Substitutions in a small helical binder against a DUF2794 domain-containing protein

The target is a DUF2794 domain-containing protein from Maricaulis, and the binder is a 68-residue minibinder built mostly of helices. Every structure and every outcome below is a prediction model's opinion of the interface, not a laboratory measurement.

Target sequence: MWTRQELDAILSLYGQFVARGEWKDYAIDGLRDTAVFSIFRRHSEMPMFTVVKTPADAHRQGMYKVVALGGQILKRGHDLKQVLRIFDKKRFNVID

Starting design: SRAVRRFREAAERMPRSRLRRAARAVSRYLGIAPPPPGASARAARSLVVYLYEQSDDPQVRRILESFV

Structure prediction before any mutation:
């Protein structure tokens, strides 16, 4: 599940992108073994990105990852804030 | 859990404005960023249901229930 600090980091980042008009919606889910934050370009589409926490992966490649539409892992690691820096590159701007 | 199911069902019936107020109130209590002002009902509902279900702080449930 997401900790308070993790939720704060994700929601703060999300708010910046909403202000820019790039992200339209989100959903937060908790499963037994994973936590998921889904990012939507539009309200009724499949998520454009998902941020996934899998605690069982902490001692492997890291418990956090960002997954694109289609299942490609864009970034994974041990530190949520470092993984979220994938969004600093702005590769997901609308026209692309 | 029966309490979580009842809350989820109630949240499905809450108007967007009440969901957003509930999300802001619980976010303030937890010290996390609130949903942005244009947040959809889906976003606000998912946050409040998630926090109701997953939080072990009974004050979180009390805050959220006050908006039902």
């Amino acid at each position: 599940m997401w900790t308070r600090q993790e939720l704060d980091a994700i929601l703060s980042l999300y708010g910046q992108f909403v202000a820019r008009g790039e992200w339209k919606d989100y959903a937060i889910d908790g499963l037994r073994d994973t936590a998921v934050f889904s990012i939507f370009r539009r309200h009724s589409e499949m998520p454009m990105f998902t941020v996934v926490k899998t605690p069982a992966d902490a001692h492997r490649q890291g418990m956090y990852k960002v997954v694109a539409l289609g299942g490609q892992i864009l970034k994974r690691g041990h530190d949520l804030k470092q993984v979220l820096r994938i969004f600093d590159k702005k590769r997901f701007n609308v026209i692309d | 859990s029966r309490a979580v199911r009842r809350f989820r069902e109630a949240a499905e019936r809450m108007p967007r404005s009440r969901l957003r107020r509930a999300a802001r109130a619980v976010s303030r209590y937890l010290g996390i960023a609130p949903p942005p002002p244009g947040a959809s009902a889906r976003a606000a509902r998912s946050l409040v249901v998630y926090l109701y279900e997953q939080s072990d702080d009974p004050q979180v449930r009390r805050i959220l229930e006050s908006f039902v």

In the starting model, the binder lies across a target surface made of a helix (Arg4 to Val18), a strand (Lys24 to Gly30) and nearby loops. Binder Leu30, at the end of helix 2, rests on target Arg4. The following loop runs along the target helix: Ile32 covers Arg4, Leu7 and Asp8, Ala33 reaches Asp8, Leu11 and Ser12, and Pro36 sits on Tyr14 and Val18. Binder helix 3 then follows the strand, with Arg42 at Asp25 and Phe40, Ala43 at Tyr26, Ser46 at Ala27 and Ile28, Leu47 at Ile28, Tyr50 at Trp2 and Ile28 to Gly30, and Gln54 at Met1.

Each variant below is built on the current lead, which is replaced only when a variant is predicted to be better. Each outcome belongs to the whole variant, so substitutions made together share it.

Q: Two contact residues grow larger: Leu30 to Trp and Ser46 to Met. Leu30 touches target Arg4; Ser46, in helix 3, touches Ala27 and hydrogen-bonds to the backbone of Ile28. What happens?

A: The pair is predicted to be harmless, with no real change, so the starting design remains the current lead. Trp30 covers Arg4 and Leu7, while Met46 lies against Ala27 and Ile28 without the hydrogen bond. Added greasy contact probably offsets the lost polar one.

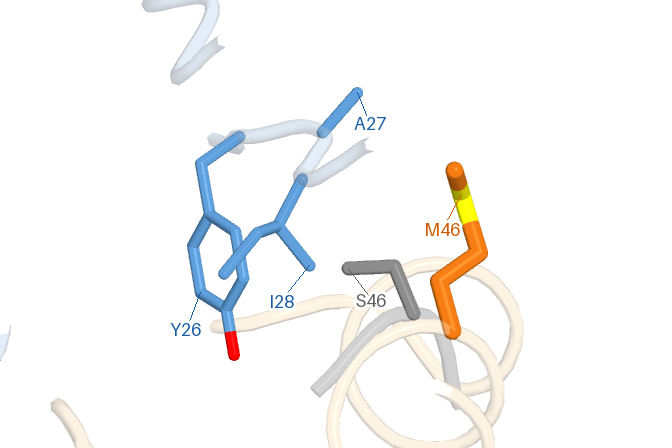
Close-up of Ser46 to Met near target Tyr26, Ala27 and Ile28, with the old side chain gray, the new one orange and the target's residues blue. These views use one predicted model apiece and draw its polar contacts as dashes; the discussion ignores those that don't recur across predictions.

Q: Now take Arg21 to Glu, Ala43 to Ser and Gln54 to His. Arg21 has no steady target contact, Ala43 rests on Tyr26, and Gln54 rests on Met1 near the far end of helix 3. Does the mixture matter?

A: It makes about no difference: the variant is predicted to be harmless, and the lead stays. Ser43 keeps Tyr26 and adds hydrogen bonds to Asp25 and to the backbone of Tyr26. His54 still meets Met1, and Glu21 touches nothing. Serine is small and polar, which likely explains why it fits beside Asp25.

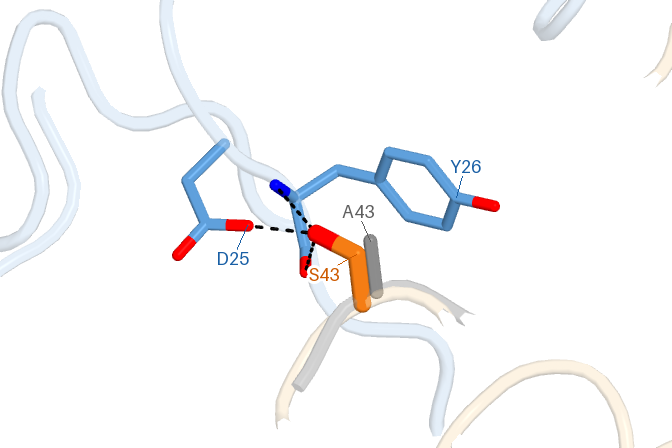
Close-up of Ala43 to Ser, with target Asp25 and Tyr26.

Q: What if Ala43 to Ser is instead paired with Ile63 to Leu? Ala43 touches Tyr26; Ile63, in helix 4, has no steady contact with the target.

A: This variant too is predicted to be harmless, and the current lead is unchanged. Ser43 forms the same new hydrogen bonds to Asp25 and the Tyr26 backbone, and Leu63 remains away from the target. The extra hydrogen bonds bring no visible gain; the contacts do not say why.

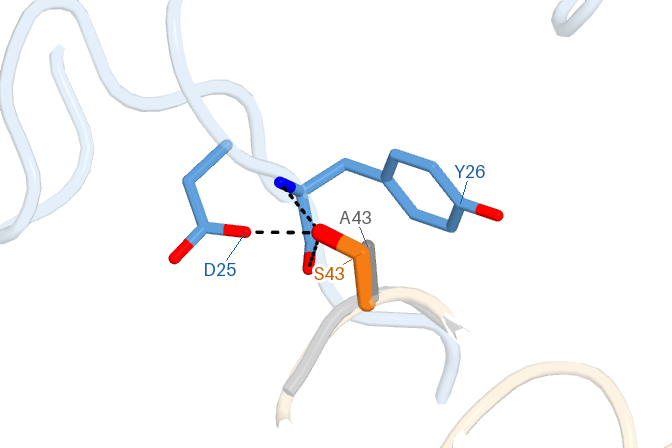
Close-up of Ala43 to Ser in this second pairing, with target Asp25 and Tyr26.

Q: Consider Ile32 to Val with Tyr50 to Lys. Ile32, in the loop, covers Arg4, Leu7 and Asp8. Tyr50, in helix 3, spreads over Trp2, Ile28, Asp29 and Gly30 and hydrogen-bonds to the backbone of Trp2. How does the variant fare?

A: It is predicted to be harmful, and the lead stays. The model no longer places the binder reliably, so no new contacts can be read. Lysine lacks the aromatic ring that covered this patch, a likely cause, though Val32 could share the blame.

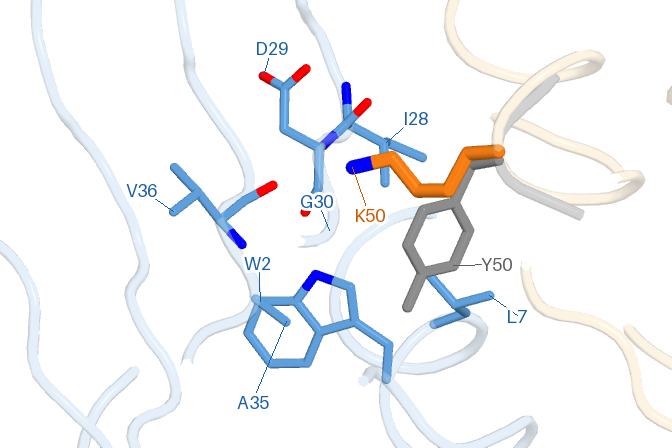
Close-up of Tyr50 to Lys, laid onto the earlier design's pose, around target Trp2, Ile28, Asp29 and Gly30.

Q: Arg42 to Gln removes a charge, alongside Ser55 to Gly. Arg42, early in helix 3, makes a salt bridge with Asp25 and rests on Phe40; Ser55, in a loop, has no steady contact. Is the charge missed?

A: Apparently not here: the variant is predicted to be harmless, and the lead is kept. Gln42 makes no steady contact, and neither does Gly55. The contacts do not explain why losing the salt bridge costs so little.

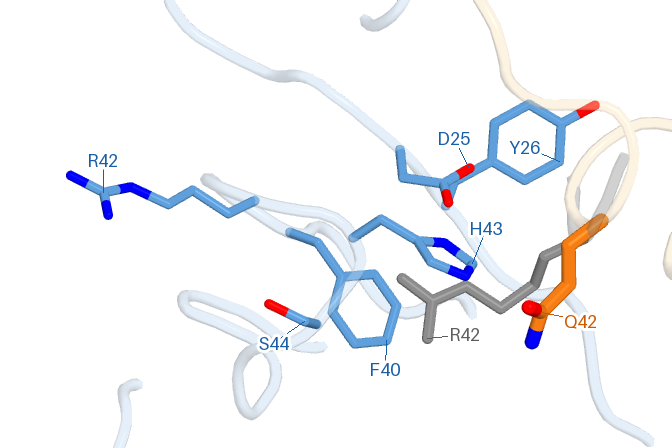
Close-up of Arg42 to Gln, with target Asp25, Tyr26, Phe40 and His43.

Q: Suppose Arg42 becomes Asn while Ser46 becomes Met. Arg42 again starts with its Asp25 salt bridge and Phe40 contact, and Ser46 with Ala27 and the Ile28 backbone. What is the verdict?

A: Harmful is the prediction, and the current lead stands. The binder's placement becomes uncertain, leaving no contacts to compare. Asn is shorter than Arg and uncharged, so it probably cannot replace the salt bridge; still, Gln42 lacked that charge too and was tolerated, so the cause remains open.

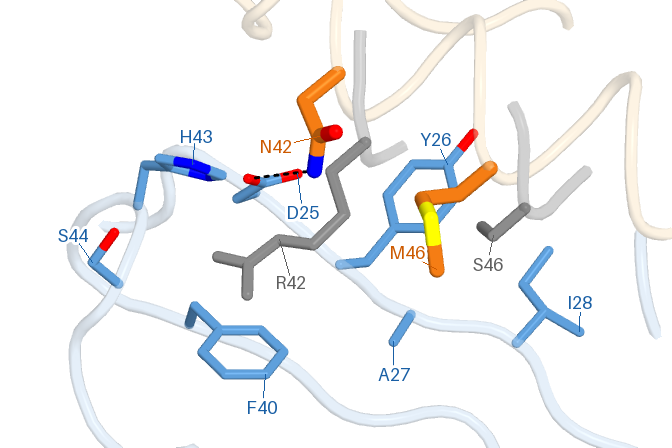
Close-up of Arg42 to Asn and Ser46 to Met, with target Asp25, Ala27, Ile28 and Phe40.

Q: Three contact residues change together: Leu30 to Ile, Arg42 to Lys and Tyr50 to Asn. They touch, in turn, Arg4; Asp25 and Phe40; and Trp2 with Ile28 to Gly30. Can the interface absorb this?

A: The variant is predicted to be very harmful, so the lead does not move. The model offers no dependable pose. Asn50 is small and polar where an aromatic ring had been, which may be part of the reason, but the three effects cannot be separated.

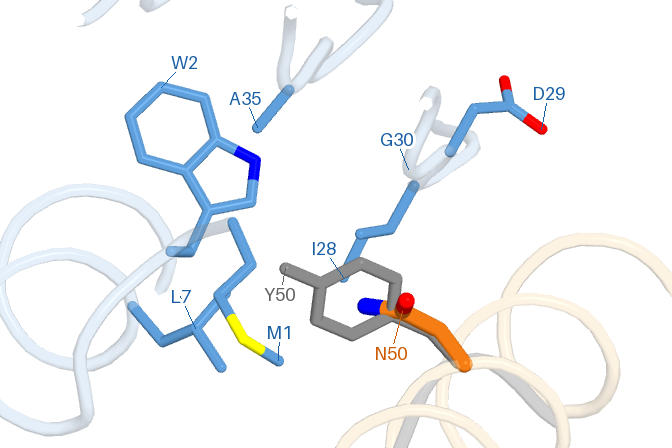
Close-up of Tyr50 to Asn, laid onto the earlier design's pose, with target Met1, Trp2, Ile28 and Gly30.

Q: How about Ser40 to Leu, Ala43 to Arg and Leu47 to Gln? Ser40, in the loop before helix 3, hydrogen-bonds to Asp25; Ala43 rests on Tyr26; Leu47 rests on Ile28.

A: A large loss follows: the combination is predicted to be very harmful, and the lead remains. No trustworthy placement survives. Arg43 is far bulkier than alanine and may crowd the strand, though either partner could also be responsible.

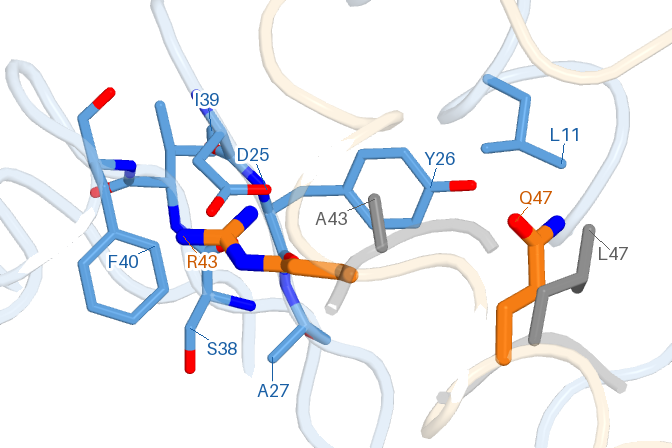
Close-up of Ala43 to Arg and Leu47 to Gln, laid onto the earlier design's pose, near target Asp25, Tyr26 and Ala27.

Q: Leu30 to Glu puts a negative charge at the end of helix 2, and Ala33 to Pro stiffens the loop. Leu30 touches Arg4; Ala33 makes a backbone hydrogen bond to Asp8 and touches Leu11 and Ser12. What comes of it?

A: This variant is predicted to be helpful and becomes the current lead. Glu30 forms a salt bridge and a backbone hydrogen bond with Arg4. Pro33 keeps Leu11 but gives up Asp8 and Ser12, while Ile32 picks up Leu11 and loses Arg4, and Ser40 meets His43. Opposite charges at position 30 probably contribute, but the two substitutions are not tested apart.

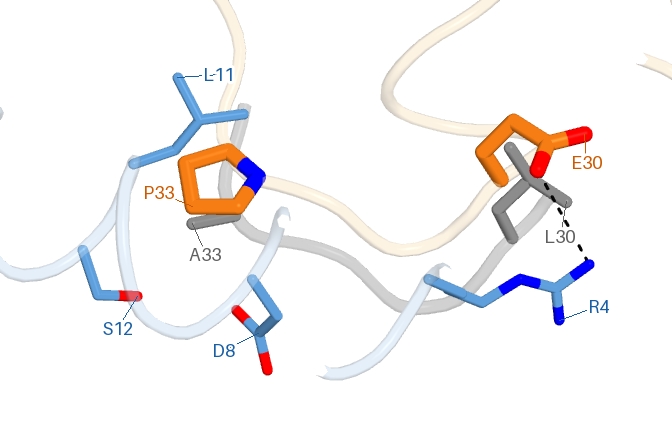
Close-up of Leu30 to Glu and Ala33 to Pro, with target Arg4, Asp8, Leu11 and Ser12.

Q: On this lead, Ala39 becomes Ile, Arg42 becomes His and Leu47 becomes Arg. Ala39 only grazes Lys24 and Asp25. Arg42 holds Asp25, touches Ala27 and Phe40, and hydrogen-bonds to the backbone of Ser44; Leu47 lies on Ile28. What is predicted?

A: Taken together they are predicted to be very harmful, and the lead with Glu30 and Pro33 stays. The pose is no longer dependable. Arg47 would set a charge against greasy Ile28, a plausible cause among three candidates.

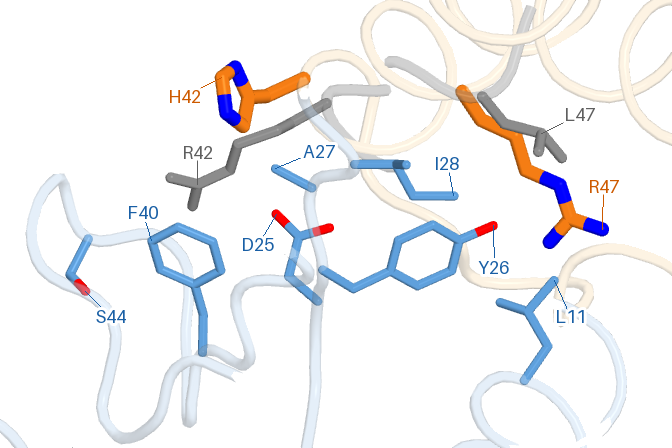
Close-up of Arg42 to His and Leu47 to Arg, laid onto the earlier design's pose, with target Asp25, Ala27, Ile28 and Phe40.

Q: Next, Ser40 to Tyr and Arg42 to Lys. Ser40 hydrogen-bonds to Asp25 and touches His43; Arg42 contacts Asp25, Ala27, Phe40 and the Ser44 backbone. Is keeping a positive charge at 42 enough?

A: Not in this pairing, which is predicted to be very harmful; the lead is unchanged. No reliable contacts remain to read. Because lysine keeps the positive charge, loss of charge cannot be the explanation, and the evidence does not show which residue is at fault.

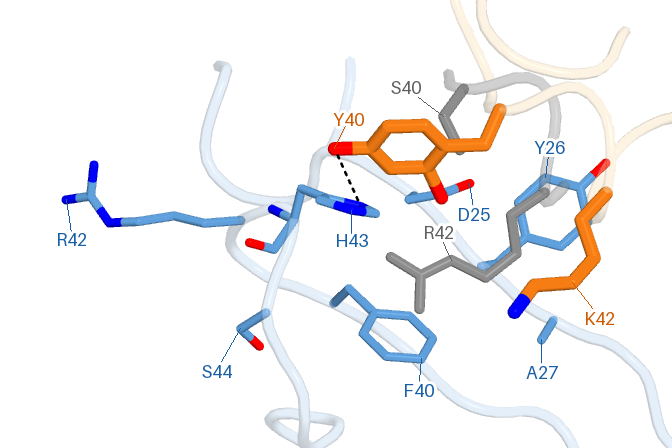
Close-up of Ser40 to Tyr and Arg42 to Lys, with target Asp25, Phe40, His43 and Ser44.

Q: Ser40 to Asn is a modest polar swap, and Leu47 to Ala trims a side chain. Ser40 works at Asp25 and His43, Leu47 at Ile28. Do gentle changes pass?

A: They do not: the variant is predicted to be very harmful, and the lead holds. The model loses confidence in the placement. Ala47 offers much less greasy surface to Ile28, a likely factor, although Asn40 is not cleared.

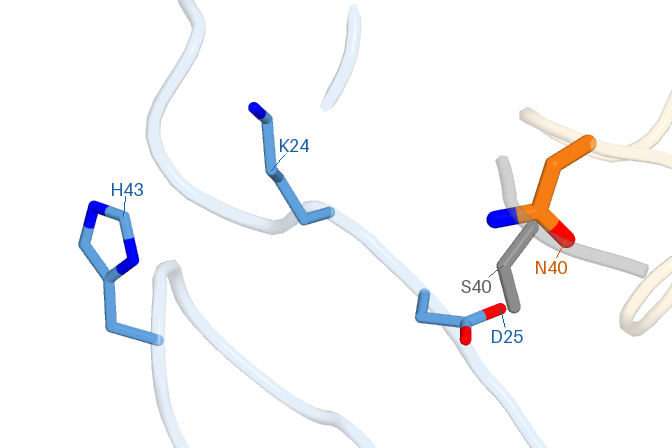
Close-up of Ser40 to Asn, with target Lys24, Asp25 and His43.

Q: Glu30 to Met would remove the salt bridge and backbone hydrogen bond with Arg4. With it comes Gln54 to Tyr, at a position that so far touches only Met1. Where does the balance fall?

A: On the good side: the variant is predicted to be helpful and is the new current lead. Met30 merely grazes Arg4. Tyr54 covers Met1 and Gly30 and hydrogen-bonds to the Gly30 backbone. The larger aromatic side chain probably repays what position 30 gives up, though no variant isolates it.

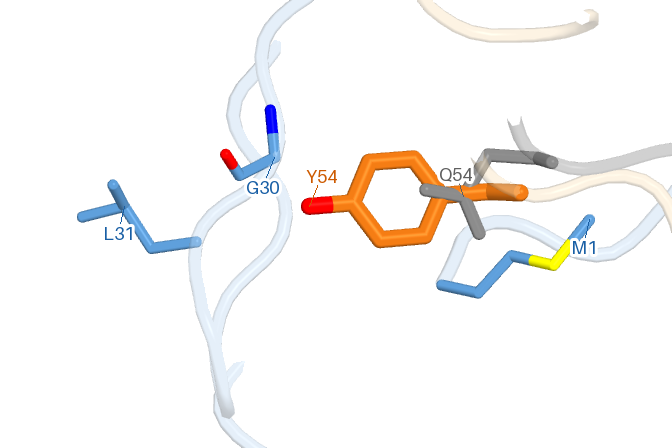
Close-up of Gln54 to Tyr, with target Met1, Gly30 and Leu31.

Q: Now Pro36 to Arg, Arg42 to His and Leu47 to Ile. Pro36, in the loop, sits on Tyr14 and Val18; Arg42 contacts Asp25, Ala27 and Phe40; Leu47 contacts Ile28. What follows?

A: The trio is predicted to be very harmful, so the lead with Met30 and Tyr54 stays. Its pose cannot be trusted. Arg36 would bring a charge to a spot where proline met Val18, one probable reason, with the other two changes still under suspicion.

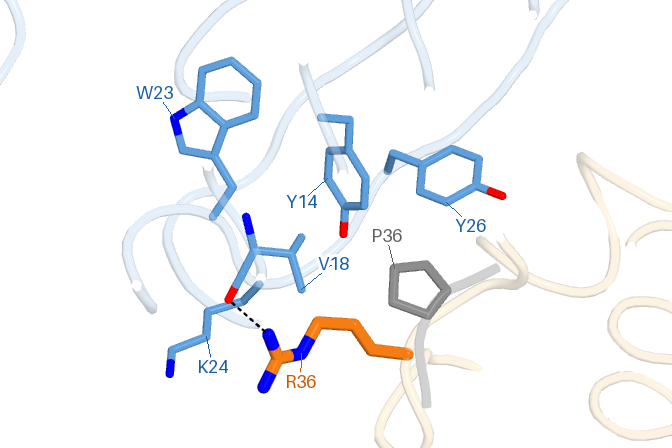
Close-up of Pro36 to Arg, with target Tyr14, Val18, Trp23 and Lys24.

Q: Arg5 to Glu, Ala39 to Val and Ser40 to His come together. Arg5, in helix 1, has no steady contact. Ala39 grazes Lys24 and Asp25, and Ser40 hydrogen-bonds to Asp25 through both backbone and side chain. What is the effect?

A: The variant is predicted to be helpful and takes over as the current lead. Val39 now rests on Val18. His40 touches Asp25 and His43 and shares a backbone-to-backbone hydrogen bond with Lys24, while Ser46 loses its contact with Ile28 and Tyr50 its contact with Gly30. Valine's larger greasy side chain likely suits Val18; Glu5 touches nothing, and the credit stays shared.

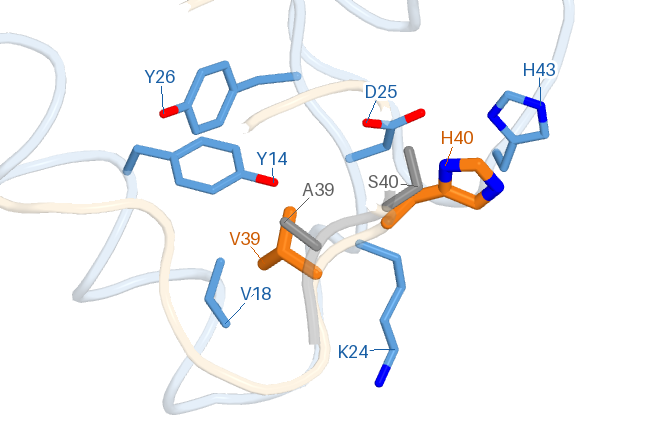
Close-up of Ala39 to Val and Ser40 to His, with target Val18, Lys24, Asp25 and His43.

Q: Val49 to Leu, Leu51 to Asn and Val68 to Pro lie largely off the interface. Val49 and Val68 have no steady contact, and Leu51, in helix 3, only skims Leu7. Can such changes register?

A: They can: the variant is predicted to be helpful and becomes the current lead. The new residues touch the target no more than the old ones did. Elsewhere, Met30 and Ile32 settle on Arg4, and Arg42 hydrogen-bonds to His43 while leaving Ala27. The direct contacts of the changed residues do not explain the gain.

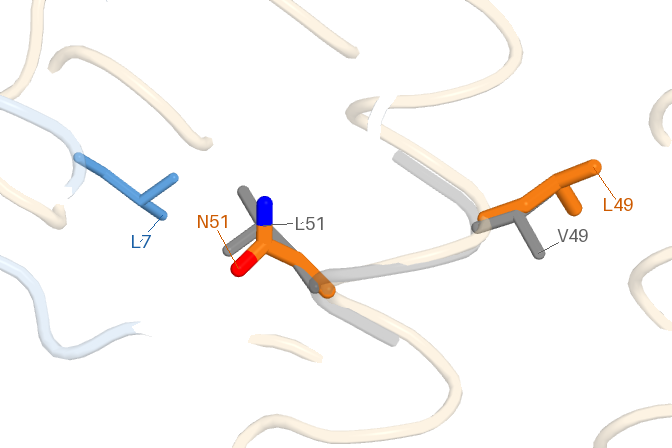
Close-up of Val49 to Leu and Leu51 to Asn, with target Leu7.

Q: Finally, Met30 to His, Leu47 to Pro and Tyr50 to Leu. Met30 rests on Arg4 and Leu47 on Ile28; Tyr50 covers Met1, Trp2 and Ile28 to Gly30 and hydrogen-bonds to the Trp2 backbone. Does the interface hold?

A: It is predicted to be very harmful, and the lead is retained. The binder has no dependable placement. Proline in the middle of a helix tends to disrupt it, so Pro47 is a likely contributor, but losing Tyr50 may count as well.

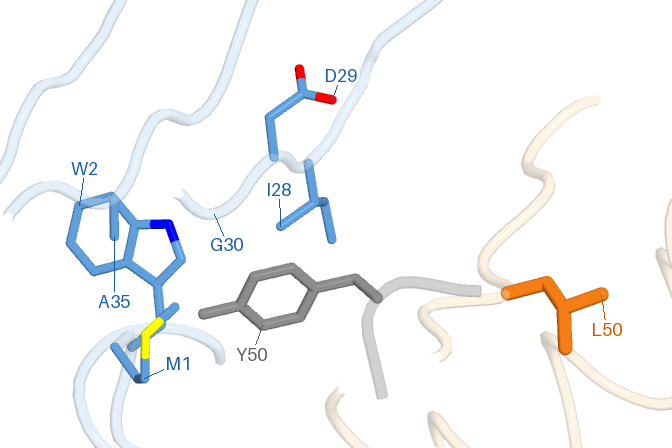
Close-up of Tyr50 to Leu, laid onto the earlier design's pose, with target Met1, Trp2, Ile28 and Gly30.

The best design overall is therefore the lead that carries Glu5, Met30, Pro33, Val39, His40, Leu49, Asn51, Tyr54 and Pro68. It is predicted to be far better than the starting design, with a confidently modelled interface that also includes a salt bridge from the binder's unchanged Asp57 to target Arg4.

Final design: SRAVERFREAAERMPRSRLRRAARAVSRYMGIPPPPPGVHARAARSLVLYNYEYSDDPQVRRILESFP

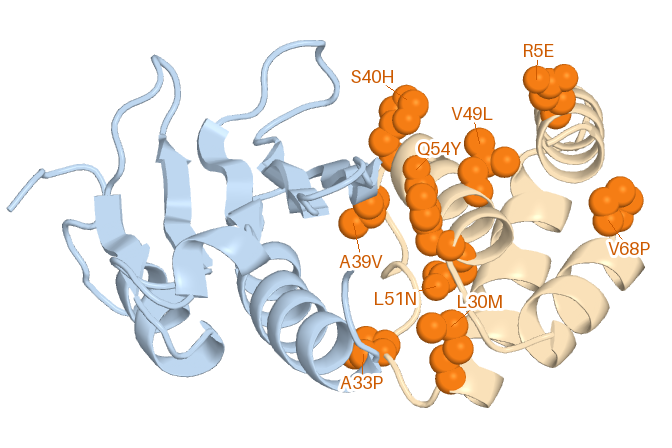
The whole final complex, target pale blue and binder pale orange, with side chains that differ from the start shown as orange spheres.

What does this target want from a binder? The predictions favor a helix laid along the strand from Lys24 to Gly30, with a greasy loop against the target helix. Keep Tyr50: Lys, Asn and Leu all appear only in losing variants, though never alone. Leu47 deserves the same caution, since Gln, Arg, Ala, Ile and Pro all fall in heavily losing combinations. At position 54, an aromatic Tyr reaching Met1 and Gly30 looks favorable, while His is merely tolerated.

Position 43 should stay small, as Ala or Ser. Arg42 is the safest choice facing Asp25; Gln passes once, but Asn, Lys and His occur only in losing company. Position 30 is flexible: Leu, Trp, Glu and Met all appear in acceptable designs. In the loop, the predictions favor Pro33, Pro36, Val39 and His40, and advise against a charge at 36. Ile32 is best left alone, since its one replacement lost alongside Tyr50. Most of these lessons rest on combined substitutions, so single changes are the natural next test.